Engineer: The target is the DNA mimic protein DMP19 C-terminal domain-containing protein from Micrococcales.

Target sequence: MDIQQAAIDAYVDRDDSVSERFRAYGAALSFAGGADNAGLVGAIENCLASGCVSDLEAGVAAYQLLGLEPVAALVKRAHAEYVRMRPDGPSQELAEADERFWDELDAHWFAFDVTEQLDLLSSHVQDASEVDE

Starting antibody Fv, numbered sequentially along each chain: VH: EVQLVESGGGLIQPGGSLRLSCAASGLTLSRNHMHWVRQAPGKGLEWVSVLIRSGSTKYADSVKGRFTISRNNSKNTLYLQMNSLRAEDTAIYYCARDWFLSLDSWGQGTLVTVSS VL: DIQMTQSPSSVSASVGDRVTITCRASQGIYEYLAWYQQKPGKAPQLLIYAADNLLSGVPPRFSGSGSGTDFTLTITSLQPEDFASYYCQQGYRPFIFTFGGGTKVEIK

Here is the predicted structure of the unmutated complex.
């Protein structure tokens, strides 16, 4: 099984037989996949609209635990700014100035190359999963 | 361990050209964003250029049109082609790796002196 | 262009002193600020990223603070190896960086 898919599955299933670090890696990967697909702010909107606030919070905590503090800070700021920009959710028309702010948040996400950074961490996380098997 | 080693600096007359090299080990250039930063003698740091992982480039206004950043992936080497050199281009030139919009690894620098 | 104004340009201090260096951005840059140390004849080294995060291996006597436009680097007990030049750098504009003018910390 691909180590990244195993970590995602461990997070989704709340698998307590593996380390906290391995589940965190799964949470971080899961959030990054959504943000790479929809953009950072779009992924936050999707989480909030579908009631998955806990997945957003787990992603932030995971980036902190993995030592990716810039990513955690960016996600937290984007969440706060999204709530300011669209307090009534996706049906609310976005102000023109906030469109630029939205684009800036997404540009910073893509500049961080988060999925690449997570890929570089895979060997350290793999050792933690092997301890539990 | 990441190591960056610059070379190719020297003394050149105004209007001349030089190509700087930055040999990398412990990282793969095609997977990283890479920068050139310069420092005139006794002065501060000045950002010069970036080669984004995708291949896109950006330049400081002071060098745009005269300098070209590039890489050779098979040699894992970054380059700065400097044309139409001016006295104000005299500096130590550093290559550095981008890490979350900060520069976490630097070479030792190579000196370029532009003088008649 | 985002201008970074760093002060003071130099400071004379003794071992054990607390040293404070400030950096001001010409516009809001959130936490996109890095601090570098440069010893004479050496390349710069990253100390602090994202305003207040110490790079691994940096002594805990270094700290960063601030967000928006006003940022501070503090050394709480100056050591002999800390006599160097310090630079701030904004990264808010992706990949287009600006450095402060630098602060030279000298032995008194």
């Amino acid at each position: 099984m691909d180590i990244q898919q195993a970590a995602i599955d461990a997070y989704v299933d709340r698998d307590d037989s593996v380390s906290e670090r391995f589940r965190a890696y799964g949470a971080a990967l899961s959030f990054a996949g959504g943000a790479d697909n929809a953009g950072l702010v779009g992924a936050i909107e999707n989480c909030l609209a579908s009631g998955c606030v806990s997945d957003l919070e787990a992603g932030v905590a995971a980036y902190q635990l993995l030592g990716l503090e810039p990513v955690a800070a960016l996600v937290k700021r984007a969440h706060a700014e999204y709530v300011r920009m669209r307090p009534d959710g996706p049906s609310q028309e976005l102000a023109e100035a906030d469109e630029r702010f939205w684009d800036e948040l997404d540009a910073h996400w893509f500049a961080f190359d988060v999925t690449e950074q997570l890929d570089l961490l895979s060997s350290h996380v793999q050792d933690a999963s092997e301890v539990d098997e | 361990e990441v190591q960056l080693v610059e070379s190719g600096g020297g003394l050149i007359q105004p209007g001349g050209s030089l190509r700087l090299s930055c040999a990398a080990s412990g990282l793969t250039l095609s997977r990283n964003h890479m920068h050139w930063v310069r420092q005139a003698p006794g002065k501060g740091l000045e950002w010069v250029s970036v080669l984004i992982r995708s291949g896109s480039t950006k330049y400081a206004d002071s060098v745009k049109g005269r300098f070209t950043i590039s890489r050779n992936n098979s040699k894992n080497t970054l380059y700065l082609q400097m044309n139409s050199l001016r006295a104000e281009d005299t500096a130590i030139y550093y290559c550095a790796r981008d890490w979350f919009l900060s520069l976490d690894s630097w070479g030792q620098g190579t000196l370029v002196t532009v003088s008649s | 262009d985002i201008q970074m104004t760093q002060s003071p340009s130099s400071v004379s201090a003794s071992v054990g002193d607390r040293v404070t260096i400030t950096c001001r951005a010409s516009q809001g840059i959130y936490e996109y600020l890095a601090w570098y140390q440069q010893k004479p004849g050496k390349a710069p080294q990253l100390l602090i990223y994202a305003a207040d995060n110490l790079l691994s291996g940096v002594p805990p006597r270094f700290s960063g603070s601030g967000s928006g436009t006003d940022f501070t680097l503090t050394i709480t007990s100056l050591q002999p190896e800390d006599f160097a030049s310090y630079y701030c750098q904004q990264g808010y504009r992706p990949f287009i960086f600006t450095f402060g003018g630098g602060t030279k910390v000298e032995i008194k």

Analyst: All structures and outcomes here come from computation, not from experiment.

Engineer: What happens with VH L101T and VL Y32S+Y92K?

Analyst: The calculation strongly disfavors this variant. In the starting design, VH Leu101 packs against target Ala111 and Phe112. VL Tyr32 hydrogen-bonds to target Arg77 and His108, and VL Tyr92 to target Glu104 and the His108 backbone. No reliable pose emerges, plausibly because much of that packing and bonding goes at once.

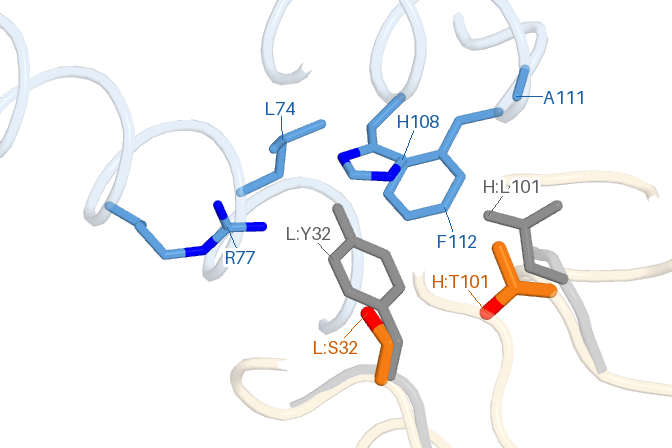
VL Y32S and VH L101T are overlaid on the earlier pose near target Arg77, His108 and Phe112, with old side chains gray, new ones orange and target residues blue. Here and below, any dashes link polar atoms that lie close in one sampled model; the text counts only contacts that most of the models share.

Engineer: And VH F100W with VL Y92N+P94F?

Analyst: This is also heavily disfavored, with no dependable placement. VH Phe100, in CDR-H3, normally rests against target Leu68, Pro70, Val71, Phe112 and Gln117, a mostly hydrophobic patch where tryptophan may be too large. But VL Tyr92 and Pro94 both lie against target His108, so their replacement could matter as much.

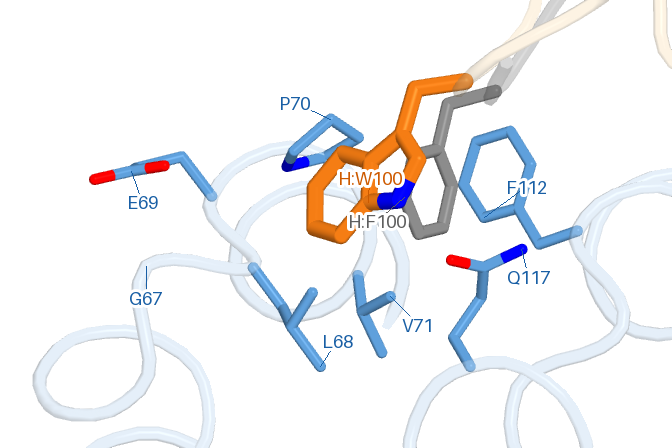
VH F100W is superimposed on the earlier pose among target Leu68, Pro70, Val71, Phe112 and Gln117.

Engineer: How does VH R31K with VL E31W+N53R fare?

Analyst: It is disfavored. VH Lys31 keeps the arginine's salt bridge to target Glu116 but loses the one to Asp119. VL Trp31 trades a salt bridge with target Arg77 for packing against Arg77, Glu81, Phe101 and Leu105, while VL Asp52 picks up a bridge to that arginine. VL Arg53 pairs with target Glu69 but brings positive charge near Arg77. The lost bridges and possible repulsion may outweigh the gains.

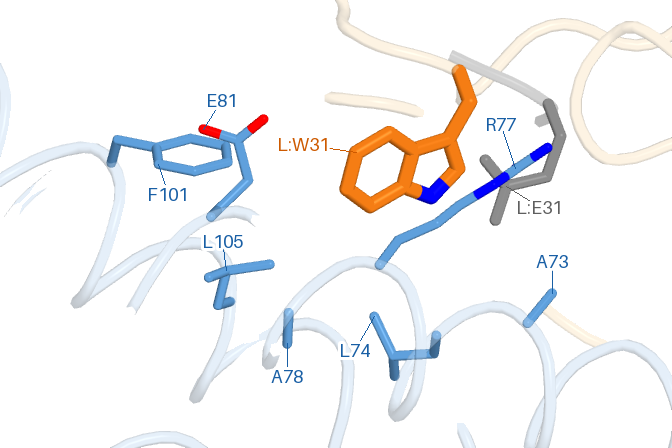
VL E31W appears beside target Arg77, Glu81, Phe101 and Leu105.

Engineer: What about VH R53F and VL Y92W?

Analyst: The calculation comes down hard against the pair and yields no trustworthy pose. Phenylalanine cannot form the salt bridge from VH Arg53 to target Asp113. Tryptophan keeps VL position 92 aromatic but lacks the tyrosine hydroxyl, the likely partner of target Glu104. Either loss could be responsible.

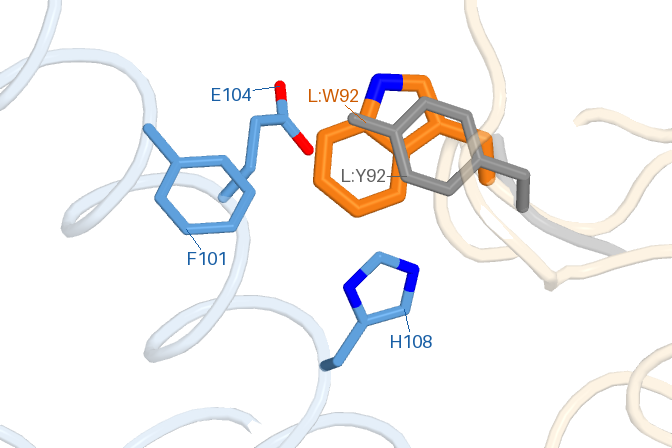
VL Y92W is shown with target Phe101, Glu104 and His108.

Engineer: Suppose we take VH F100N with VL Y49R+A50V.

Analyst: That is strongly disfavored, and the binding mode is unresolved. VH Phe100 and framework residue VL Tyr49 both pack on target Pro70, while VL Ala50 has no consistent contact. Swapping the two rings for polar side chains probably covers this nonpolar surface poorly.

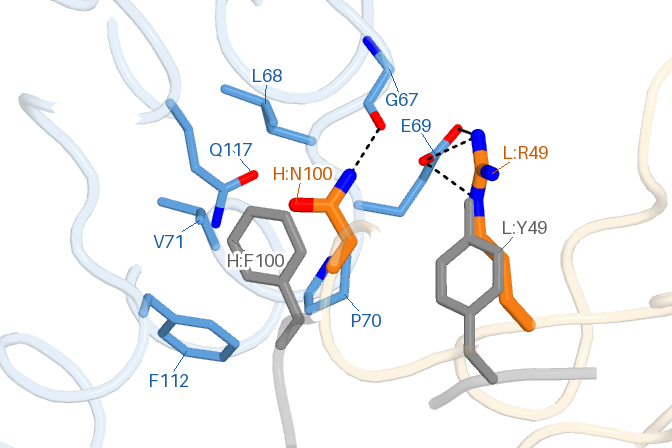
VH F100N and VL Y49R are drawn with target Leu68, Pro70, Val71 and Phe112.

Engineer: What do VH W99Y and VL I96V do?

Analyst: They are favored by the calculation, giving the best design so far, and both carry forward. VH Tyr99 only grazes target Gln117, as the tryptophan did, and VL position 96 makes no lasting contact either way. VL Ala50 now packs on target Pro70. The smaller side chains may let the loops settle differently, but the contacts do not really explain the gain.

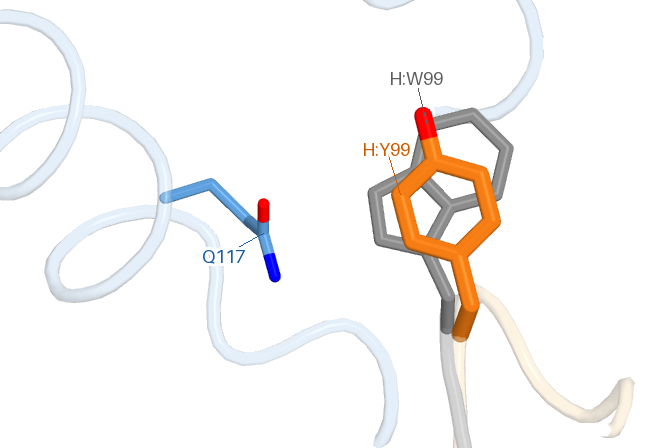
VH W99Y is shown next to target Gln117.

Engineer: From there, what about VH F100E with VL N53F+V96I?

Analyst: The variant is sharply disfavored and has no convincing pose. Glutamate would put a charge where VH Phe100 meets target Leu68, Val71 and Phe112, which is likely costly. VL Asn53 only brushes target Glu69, and VL V96I restores the starting residue, so the VH mutation is my main suspect.

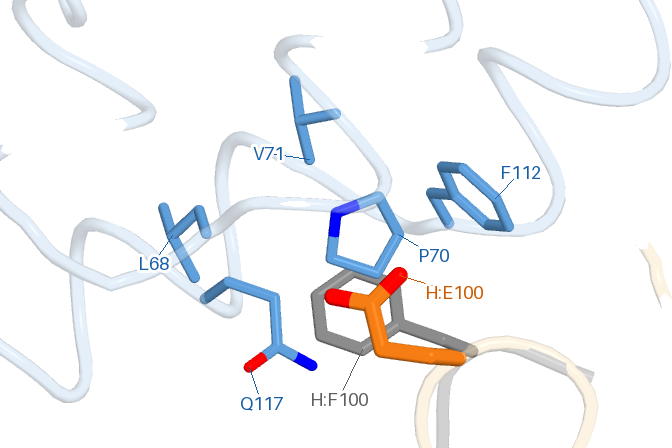
VH F100E is laid onto the earlier pose beside target Leu68, Pro70, Val71 and Phe112.

Engineer: How about VH R31Y and VL Y32N+A50W?

Analyst: The calculation disfavors them relative to the best design so far. VH Tyr31 gives up the salt bridge to target Glu116, although VH Arg53 gains one. VL Asn32 hardly reaches target His108, losing the tyrosine's hydrogen bonds and packing on Arg77, His108 and Phe112. VL Trp50 extends the alanine's contact with target Pro70 to Ala73 and Phe112, apparently without compensating.

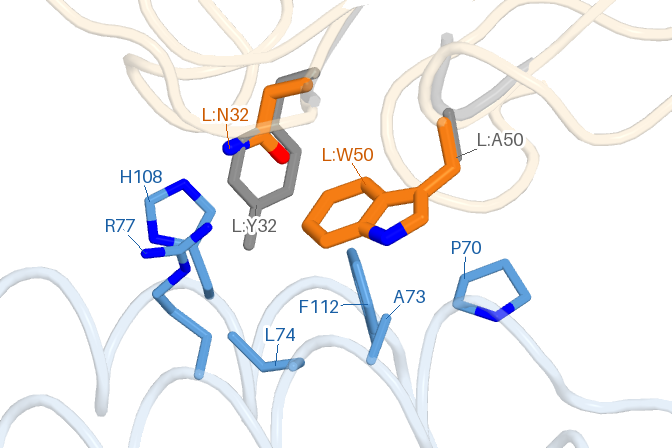
VL Y32N and A50W appear with target Pro70, Ala73, Arg77, His108 and Phe112.

Engineer: And VH H33Y+L101F with VL F95I?

Analyst: This combination is disfavored by a wide margin, leaving the pose uncertain. All three original residues lie near target Ala111: VH Leu101 and VL Phe95 pack against it, and VH His33 skims it. Enlarging two side chains and reshaping another may spoil a close fit.

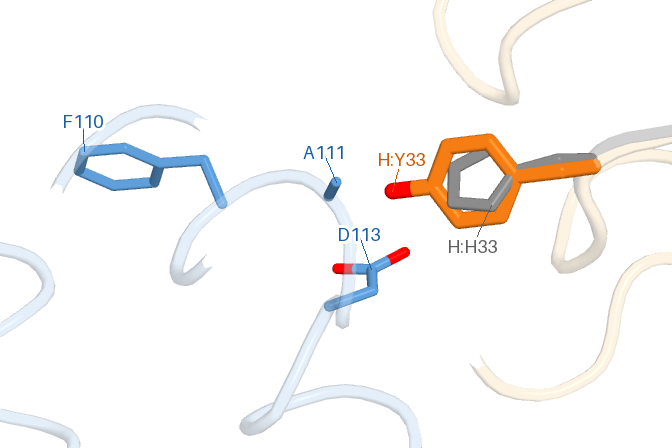
VH H33Y is overlaid on the earlier pose near target Phe110, Ala111 and Asp113.

Engineer: What is the result for VH K58E+F100E?

Analyst: It is heavily disfavored, again without a credible pose. VH Lys58 has no regular partner on the target, which points toward the lost packing of VH Phe100. Added negative charge may also suit this acidic target poorly.

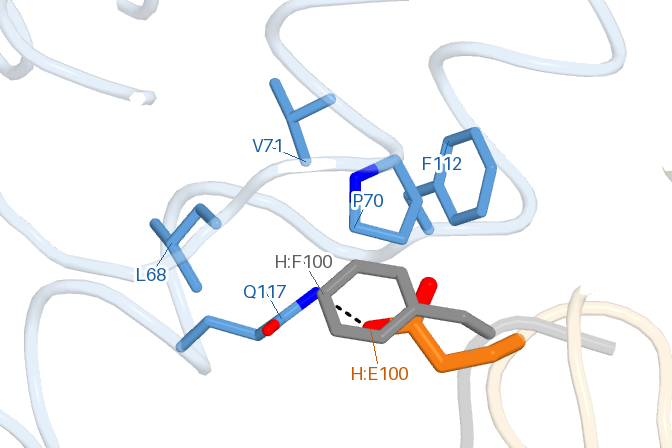
VH F100E is shown among target Leu68, Pro70, Val71, Phe112 and Gln117.

Engineer: What if VH F100E comes with only VL N53F?

Analyst: The calculation strongly disfavors that too, and the placement stays unreliable. Keeping VL Val96 therefore does not rescue the pair. The charge replacing VH Phe100 against target Pro70 and Val71 remains the likeliest cause, though it never appears alone.

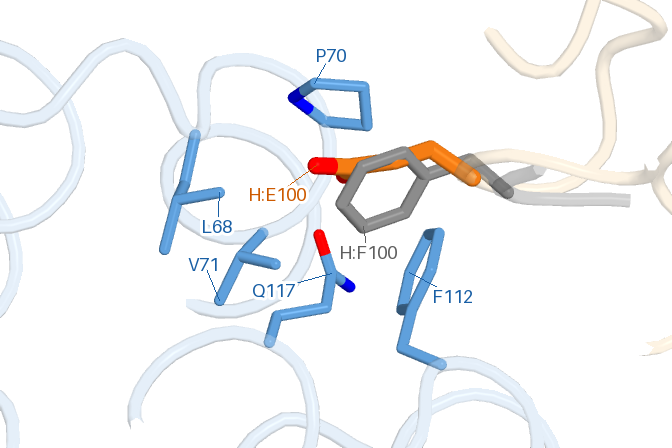
VH F100E is drawn against target Leu68, Pro70, Val71, Phe112 and Gln117.

Engineer: How do VH S54D+F100K and VL D52S compare?

Analyst: They are greatly disfavored, with no firm pose. Neither VH Ser54 nor VL Asp52 consistently contacts the target, whereas VH Phe100 does. Lysine seems no better than glutamate there, suggesting that the patch needs a well-fitting hydrophobic side chain rather than either charge.

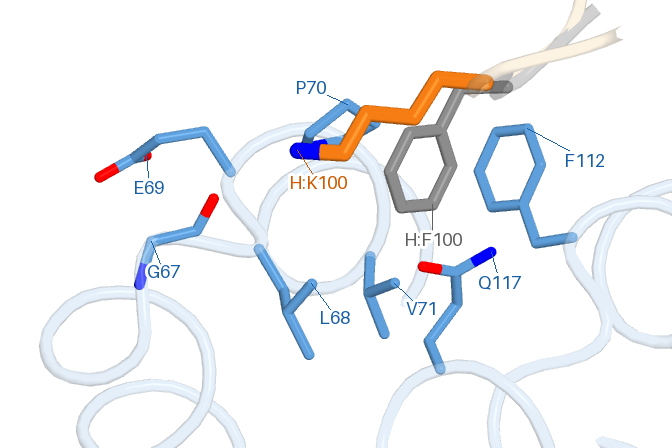
VH F100K is superimposed on the earlier pose near target Leu68, Pro70, Val71 and Phe112.

Engineer: What about VH N32K+S54D+D98Q?

Analyst: This variant is favored and becomes the best design so far, keeping all three mutations. None of the original residues had a stable contact. Now VH Lys32 packs against target Glu116 and forms a salt bridge with it, VH Asp54 packs on target Phe110, and VH Gln98 lightly touches target Ala111. VH His33, Ile52 and Arg53 also gather on that phenylalanine.

In exchange, VH Phe100 loses target Leu68, VH Leu101 loses target Ala111, and VL Tyr32 loses its hydrogen bond to target His108. The new charge pair and packing plausibly outweigh this, but no single mutation can be credited.

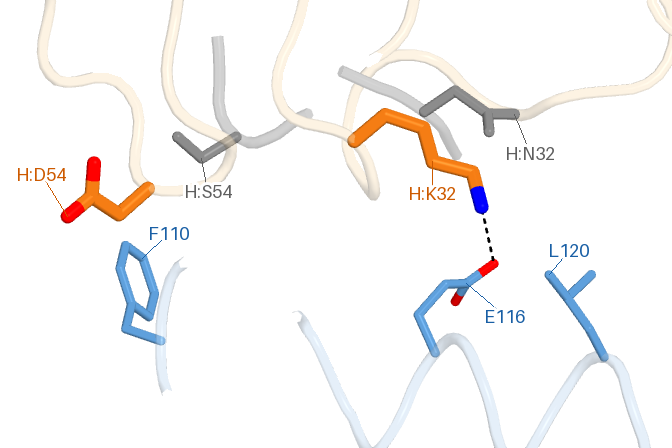
VH N32K and S54D appear with target Phe110, Glu116 and Leu120.

Engineer: On that background, what do VH R31N+H33Y do?

Analyst: They are disfavored by the calculation. VH Asn31 loses the arginine's salt bridges to target Glu116 and Asp119. VH Tyr33 hydrogen-bonds to the backbone of target Phe110, and VH Leu101 regains target Ala111. However, VH positions 33, 52, 53 and 54 all stop packing on that phenylalanine. One new hydrogen bond and a recovered contact seem too little in return.

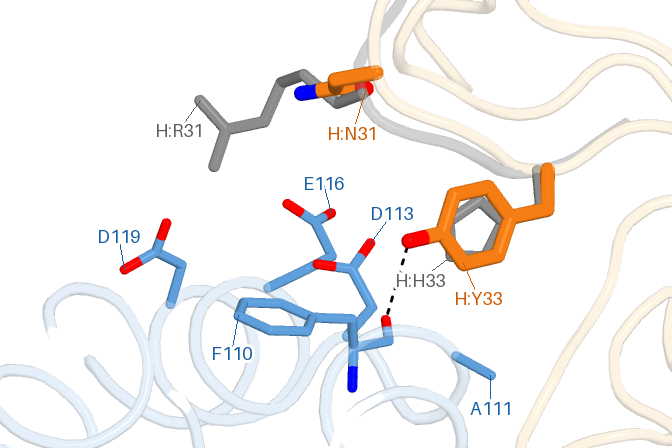
VH H33Y and R31N are shown with target Phe110, Ala111, Asp113, Glu116 and Asp119.

Engineer: Which design is best overall?

Analyst: The one with VH N32K+S54D+D98Q+W99Y and VL I96V. It is strongly favored over the start, and its interface is modelled with confidence.

Final sequence: VH: EVQLVESGGGLIQPGGSLRLSCAASGLTLSRKHMHWVRQAPGKGLEWVSVLIRDGSTKYADSVKGRFTISRNNSKNTLYLQMNSLRAEDTAIYYCARQYFLSLDSWGQGTLVTVSS VL: DIQMTQSPSSVSASVGDRVTITCRASQGIYEYLAWYQQKPGKAPQLLIYAADNLLSGVPPRFSGSGSGTDFTLTITSLQPEDFASYYCQQGYRPFVFTFGGGTKVEIK

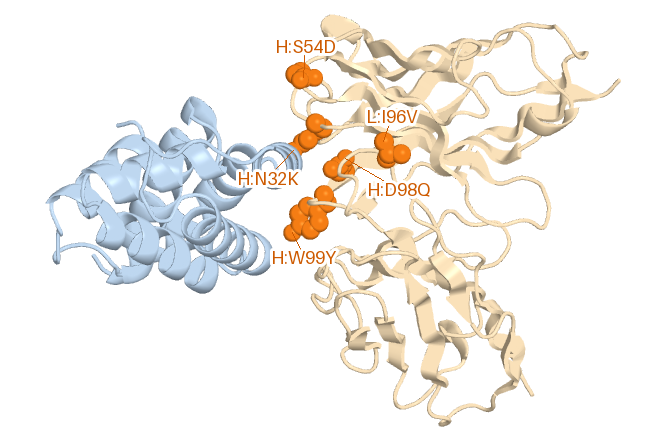
The whole final complex has the target in pale blue, the binder in pale orange and the side chains that differ from the start as orange spheres.

Engineer: What does this target want from a binder?

Analyst: The predictions favor a hydrophobic center flanked by matched charges. VH Phe100 covers target Pro70, Val71 and Phe112, supported by VH Leu101 and VL Tyr49 and Ala50. VL Tyr32 and Tyr92 supply rings against target His108 and hydrogen bonds to Arg77 and Glu104, respectively. VH residues 33 and 52 to 54, with VL Phe95, pack around target Phe110.

Positive side chains suit the target's acidic edge: VH Arg31 for Glu116 and Asp119, VH Lys32 for Glu116, and VH Arg53 for Asp113. VL Glu31 supplies the negative partner for target Arg77.

The predictions argue against polar, charged or bulkier residues at VH 100, and against replacing VH Arg31 or VL Tyr32 and Tyr92, although those mutations always come with others. The favored variants leave these anchors in place and alter nearby positions that had little or no contact.